The surface covered by this nanobody lies on the bacterial hydrogenase maturation factor HypA, where a helix rich in charged side chains runs beside a group of β-strands. All structures and binding effects described here are computed predictions, and none was measured in an experiment.

The target sequence is MHEFSVVKSLVERVCDELSKQGYARACAVRVRRSSAFSEQALREAFRALTRGTPLQDAELLVETTEHLARCSCGAEHVVHSDDLVGHMFVCPACGAVMEIDEHGDLWLLEVEVEEPGS

The starting nanobody is QVQLVESGGGLVQVGGSLRLSCVVSGSILSNNNRGWYRQAPGKRREMVADIDSDGLAIYAGSVKGRFTISRDNAKKTSYLQMNNVKPEDTGVYYCRLLDDGDYWGQGTQVTVSS

Computed backbone of the complex, before any changes:
């Protein structure tokens, strides 16, 4: 249930920030995910956890990132989060297994809010 | 004695770019929000963008994809990068700091001309 609690913490953080700024709802939320989250699981948790909140109609915009990885064999690779299985990448040059440190699971990047009174 | 000073305002052509800066002097809490607001003549001051101490940015929909807020905590400075400006972006831009207090700059004029 760690995936669900991570998304829950993200939703609570956005809702708290909207409340501090006085906005009734968000139009979009942009996040970056690690290989630990499938995009579909992330979207399903977001939908479930945003029901009845200022985020319930917000579009979820999901990014991944590139990682520059240097294998012990000397080869260098540009590795996308979708190339990983459990944070692991197999070097295509030598077959060594490399762990890619993604420094977290889910990052909240930005929120777009609906302007009042327009 | 917290003070906020905006700079970088001025005249810009439609479709052009401008970068606003806001420097904070005085003692502030590390957990703070930095904001940019604007006010056109005869209108209420409205939020443009806000960024918290963790880097979460919130934008008004009217500036989506055109403006970017950022901060440099070491310099106690926030920035608003304004790209692809439109006539409706004309107004006085105010920076805001929110920690346990609520502080505003004096404003910098941005005028978008065709």
């Amino acid at each position: 249930m760690h995936e669900f609690s991570v998304v829950k913490s993200l939703v609570e953080r956005v809702c708290d920030e909207l409340s501090k700024q006085g906005y009734a709802r968000a139009c979009a939320v942009r996040v970056r995910r690690s290989s630990a989250f499938s995009e579909q699981a992330l979207r399903e948790a977001f939908r479930a956890l945003t029901r009845g909140t200022p985020l319930q109609d917000a579009e979820l915009l999901v990014e991944t990132t590139e990682h520059l990885a240097r294998c012990s064999c000397g080869a260098e690779h540009v590795v996308h989060s979708d190339d990983l299985v459990g944070h692991m990448f197999v070097c295509p040059a030598c077959g060594a297994v490399m762990e890619i440190d993604e420094h977290g699971d889910l990052w909240l990047l930005e929120v777009e809010v609906e302007e009042p009174g327009s | 004695q917290v003070q906020l000073v905006e700079s970088g305002g001025g005249l810009v052509q439609v479709g052009g770019s401008l970068r606003l800066s806001c420097v904070v002097s005085g003692s502030i809490l590390s957990n703070n929000n930095r904001g940019w607001y604007r006010q056109a003549p005869g209108k209420r001051r409205e939020m443009v963008a806000d960024i918290d101490s963790d880097g979460l940015a919130i934008y008004a929909g009217s500036v989506k994809g055109r403006f970017t807020i950022s901060r440099d905590n070491a310099k106690k400075t926030s920035y608003l990068q304004m790209n692809n400006v439109k006539p409706e972006d004309t107004g006085v831009y105010y920076c805001r700091l929110l920690d346990d207090g609520d502080y505003w700059g004096q404003g910098t004029q941005v005028t978008v001309s065709s």

Residues are numbered sequentially along each chain, not by an antibody scheme. Each mutant is made from the best design so far, called the baseline, and compared with it. The starting nanobody has no reliable modelled position on HypA, so its contacts are unknown.

Is R96N, which removes a positive charge from the binder's CDR3, expected to enhance or reduce affinity? It is expected to reduce it. The mutant has no reliable pose either, so contacts cannot explain the loss.

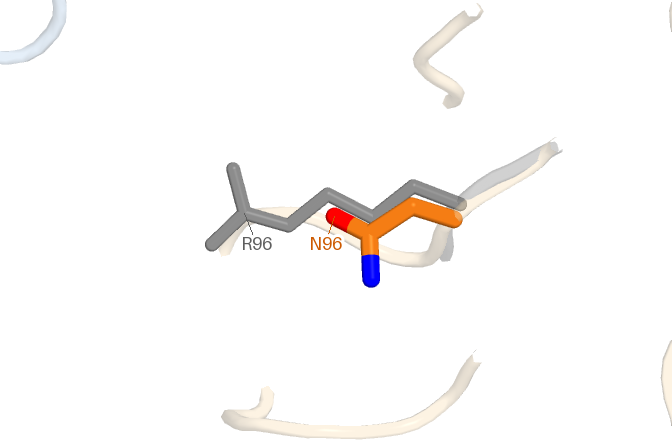
Close-up of R96N, with the old side chain gray and the new one orange; target residues, blue when shown, are too distant to appear. The close-ups each come from a single predicted structure, whose polar contacts are dashed; the text follows the consensus of the predictions, so the two can differ.

Does D54Y, which trades a small acid in CDR2 for an aromatic ring, bind more tightly or more loosely than the baseline? More loosely, the prediction says. The placement stays uncertain, and Y54 has no identifiable partner.

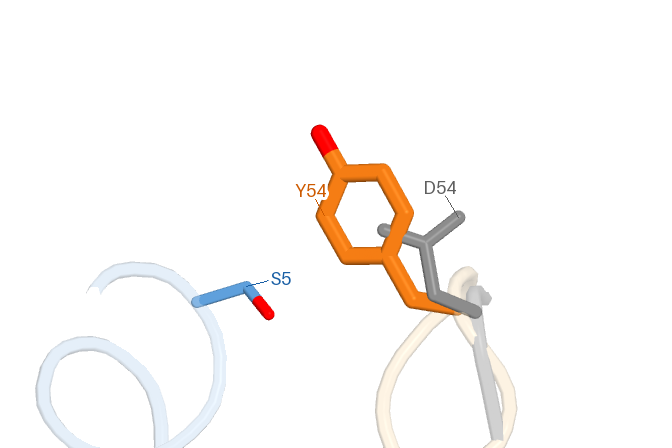
Close-up of D54Y with target S5.

How does D54N, which keeps the shape of that aspartate but drops its charge, compare with the baseline? Its predicted affinity falls short. There is no dependable pose, but a loss from so conservative a change suggests that the charge matters.

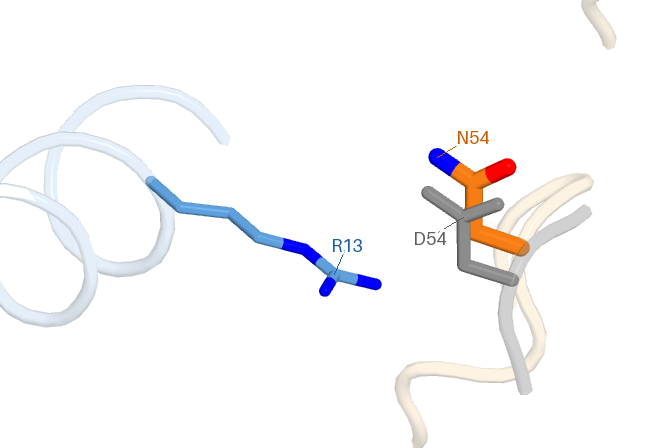
Close-up of D54N with target R13.

Should D54I, with a branched hydrophobic side chain at the same position, raise or lower affinity? It is expected to lower it, again without a settled pose. Aromatic, polar and aliphatic replacements all trail aspartate, plausibly because each lacks its negative charge.

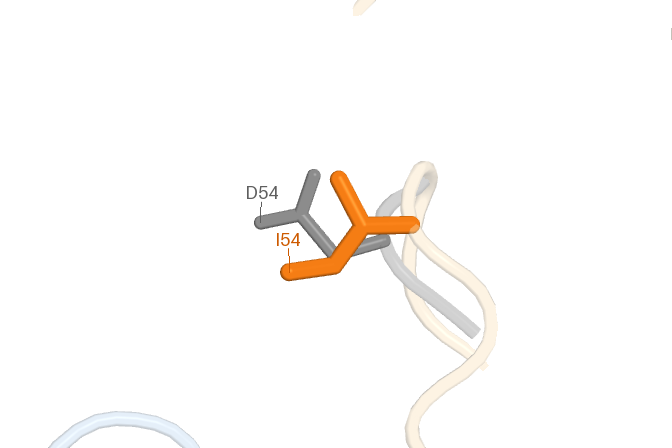
Close-up of D54I, with no target residue near enough to draw.

Does L56R, which puts a positive charge in place of a CDR2 leucine, tighten or loosen binding? Modelled binding loosens. The position may prefer a hydrophobic side chain, though the complex is too uncertain to show why.

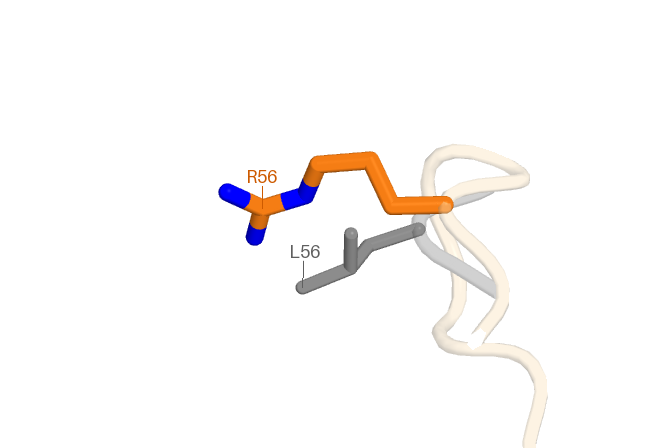
Close-up of L56R, with no target residue in range.

How does Y59H, which swaps a CDR2 tyrosine for a smaller, more polar ring, measure up? It trails the baseline in predicted affinity. Lost aromatic surface is a possible cause, but no trustworthy contacts confirm it.

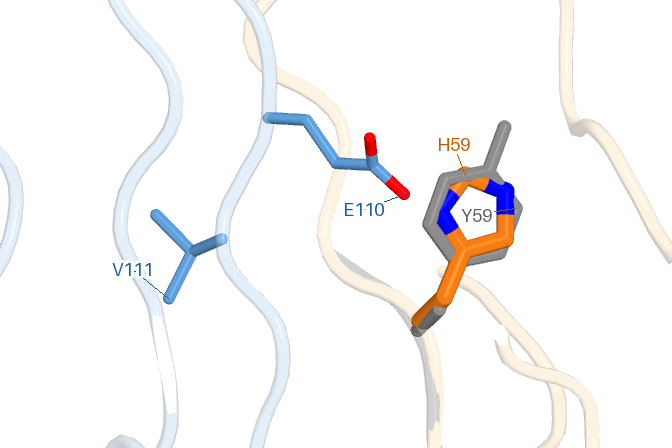
Close-up of Y59H with target E110 and V111.

Is D54W/L56M, which gives CDR2 a bulky ring and a flexible hydrophobic side chain, expected to enhance or reduce affinity? A reduction is expected, and the pose remains unresolved. This fits the other replacements of binder D54, although the two mutations cannot be judged separately.

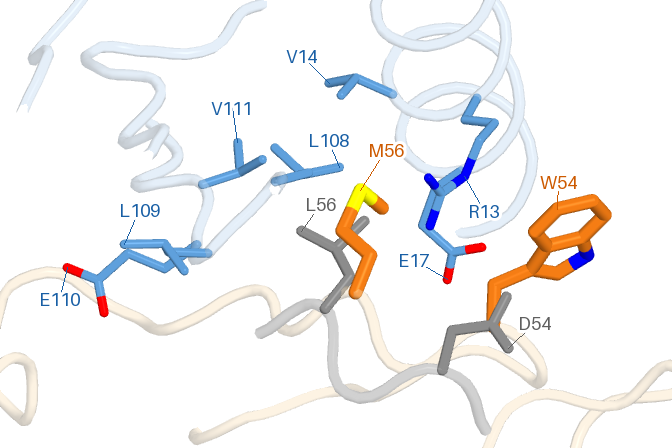
Close-up of D54W/L56M with target R13, V14, E17 and L108 through V111.

Does D54S/R96Y, which removes an acid from CDR2 and a base from CDR3, hold HypA more tightly or more loosely? More loosely, as computed, and with no clear placement. Both positions have also lost ground when changed alone, so either could be responsible.

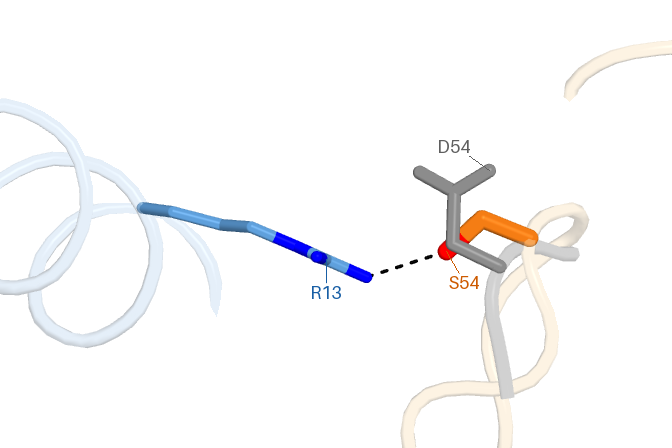
Close-up of D54S with target R13.

How does R96D, a charge reversal in CDR3, compare with the baseline? Its predicted binding is weaker. Together with R96N, this hints that the arginine is useful, but without a credible pose its role is unknown.

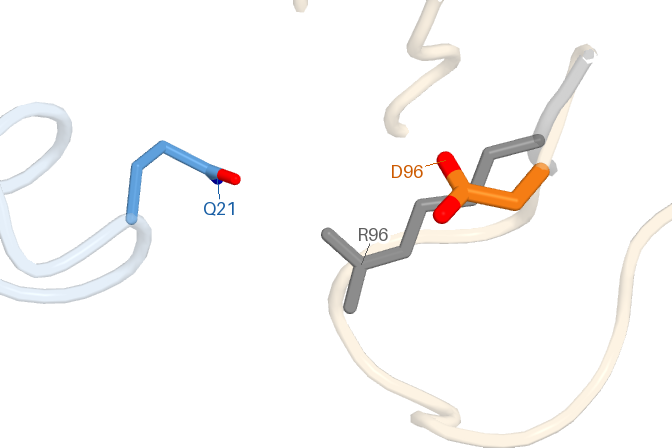
Close-up of R96D with target Q21.

Should N33H/D100G, which adds a ring to CDR1 and strips an acidic side chain from CDR3, raise or lower affinity? It is expected to lower it. The binder still cannot be placed with confidence, and neither mutation can be singled out.

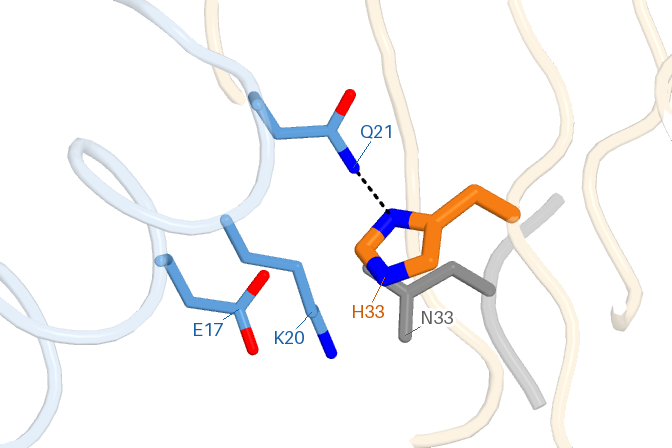
Close-up of N33H with target E17, K20 and Q21.

Does L29G, which removes a hydrophobic side chain from CDR1, tighten or loosen binding? It is predicted to loosen it, so the starting nanobody remains the baseline. Glycine may make the loop more mobile, but there is no firm pose to support that idea.

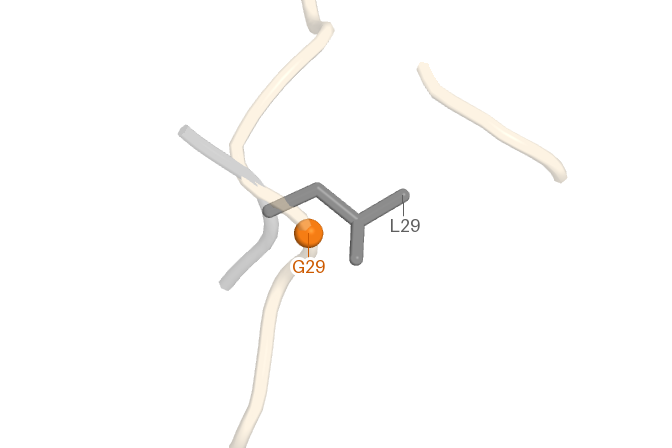
Close-up of L29G, with no target residue near enough to draw.

How does R34L/A57M, which replaces a CDR1 arginine with leucine and a CDR2 alanine with methionine, compare with the baseline? It far outperforms it in predicted affinity and becomes the new baseline.

The binder now takes a defined pose. Its M57 forms backbone-to-backbone hydrogen bonds with target L109 and V111 and rests against target E110, in the manner of one β-strand pairing with another. Binder L34 makes no lasting contact with HypA. Backbone bonds do not require methionine, but its side chain may help by adding packing and favoring an extended chain, while R34L could act indirectly. Neither is tested alone, so the credit belongs to the pair.

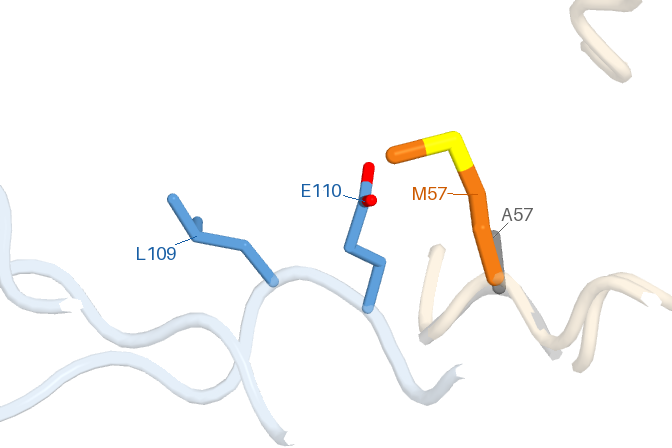
Close-up of A57M with target L109 and E110.

In CDR2, binder L56 lies against target L108 and E110, while binder Y59 touches E110 and forms backbone hydrogen bonds with target V111 and V113. Is L56W/Y59H expected to enhance or reduce affinity? It is expected to reduce it sharply, and the defined pose is lost. Tryptophan may be too bulky for the leucine's place, or histidine may pack less well than tyrosine. Either could disturb the pairing around binder M57.

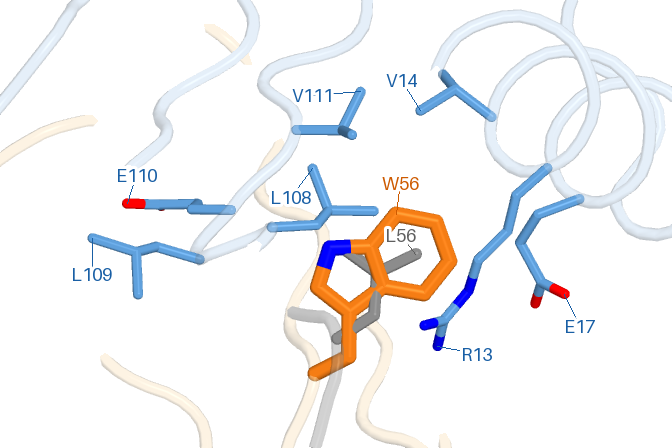
Close-up of L56W with target R13, V14, E17 and L108 through V111.

Binder I58, also in CDR2, nestles against target E17 and V113. Does I58P bind more tightly or more loosely than the baseline? Far more loosely, by prediction, and it can no longer be placed reliably. Proline restricts the backbone and lacks an amide hydrogen, so it probably distorts the strand between binder M57 and Y59 while also giving up the isoleucine's packing.

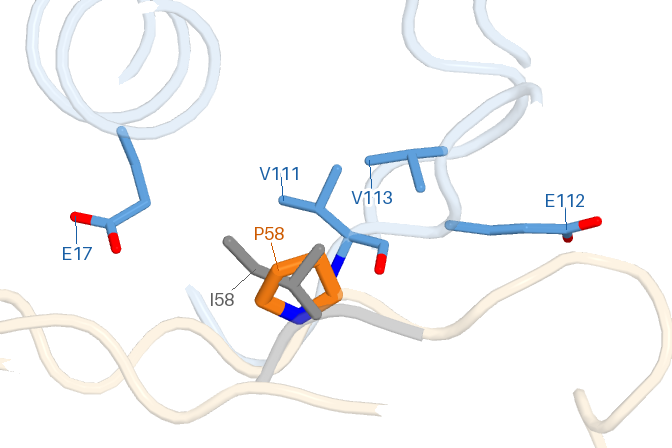
Close-up of I58P laid onto the baseline's pose, with target E17, V111, E112 and V113.

Binder D52 in CDR2 forms a salt bridge with target R13 but also sits near the negative charge of target E17. How does D52A compare with the baseline? Its predicted affinity is far higher, and D52A is carried forward with R34L/A57M.

The new A52 only grazes target R13, and binder D50 gains a hydrogen bond to target Q21. A likely reading is that repulsion from E17 costs more than the salt bridge returns, and that a small neutral side chain lets CDR2 settle better against the helix. A salt bridge has to be weighed together with the other charges around it.

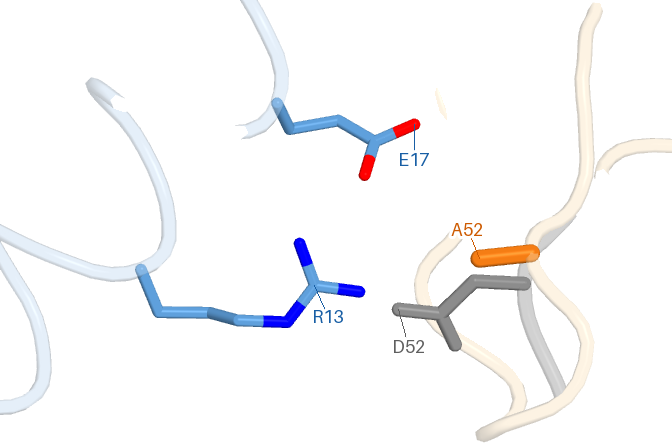
Close-up of D52A with target R13 and E17.

Binder N31 in CDR1 just brushes target K20. Should N31I raise or lower affinity? It is expected to lower it, and the baseline stays. I31 keeps no consistent contact with HypA. Losing a light polar contact or exposing a hydrophobic group may carry a cost, but so small a contact change explains little.

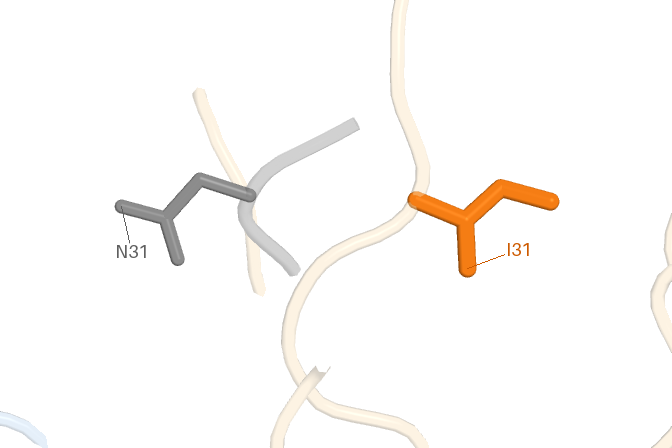
Close-up of N31I, with no target residue in range.

Neither L29 in the binder's CDR1 nor D102 in its CDR3 steadily touches HypA. Does L29G/D102E bind more tightly or more loosely? It is predicted to bind about as well, and it is not adopted. G29 and E102 also stay out of regular contact, which may explain the lack of effect. Binder R96 gains a hydrogen bond to target Q21 without an evident net benefit.

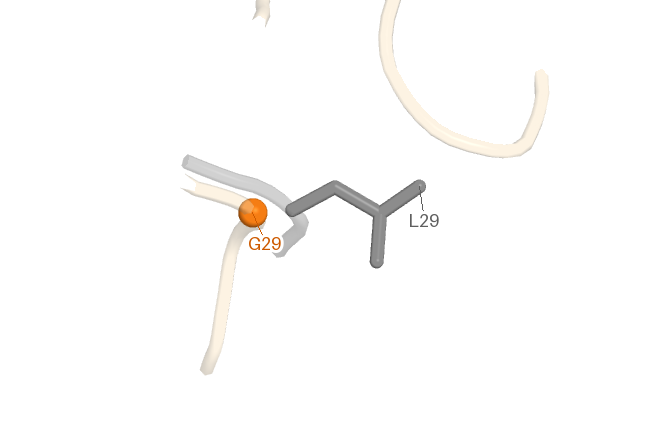
Close-up of L29G, with no target residue close enough to appear.

How does N31I/D102E, which alters both the CDR1 residue brushing target K20 and the noncontacting CDR3 acid, compare with the baseline? It matches it closely in predicted affinity, and the baseline is kept. Neither new side chain holds a contact with HypA, but binder R96 again bonds to target Q21. Since N31I alone loses ground, D102E appears to offset it, perhaps through that bond.

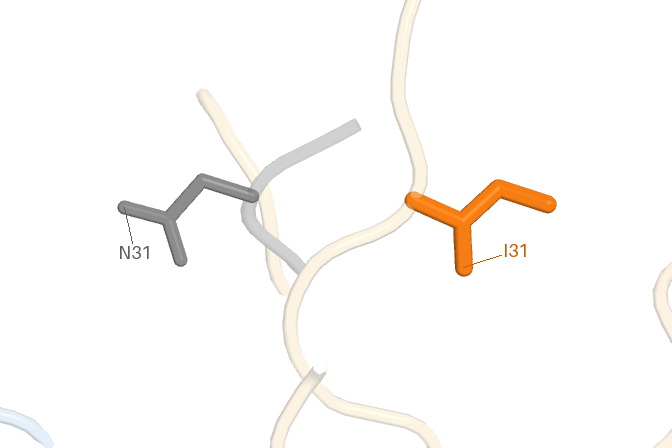
Close-up of N31I in the double mutant, with no target residue near enough to draw.

The best design overall is R34L/D52A/A57M. Its predicted binding is far better than that of the starting nanobody, and its interface is modelled with moderate confidence.

Its sequence is QVQLVESGGGLVQVGGSLRLSCVVSGSILSNNNLGWYRQAPGKRREMVADIASDGLMIYAGSVKGRFTISRDNAKKTSYLQMNNVKPEDTGVYYCRLLDDGDYWGQGTQVTVSS

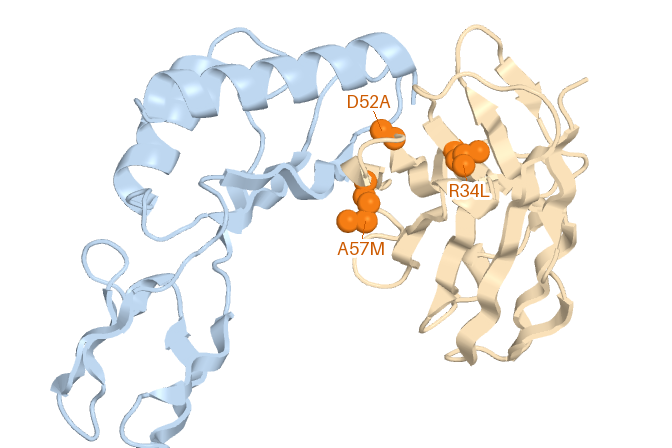
The whole final complex, with HypA pale blue, the nanobody pale orange and the side chains that differ from the start as orange spheres.

The predictions favor a binder whose CDR2 pairs as a strand with HypA's L109 to V113 segment. Binder M57 and Y59 supply the backbone hydrogen bonds, and both lean on target E110. Medium-sized hydrophobic side chains suit the neighboring positions: binder L56 meets target R13, E17, L108 and E110, and binder I58 meets target E17 and V113. L34 is best kept with M57, since their benefit is seen only together.

Along the target helix, the predictions favor a small neutral residue at binder position 52 and an aspartate at 54, whose salt bridge to target R13 in the final model may explain why its replacements fare poorly. Binder N33 hydrogen-bonds to target E17 and K20, and binder D50 to target Q21. At the edges, binder L98 packs against target K20, framework M47 lies on target Y23, and framework K64 forms a salt bridge with target E112.

The predictions argue against proline within the pairing strand, the L56W/Y59H combination, an acid at binder position 52 beside target E17, and the loss of binder D54 or R96.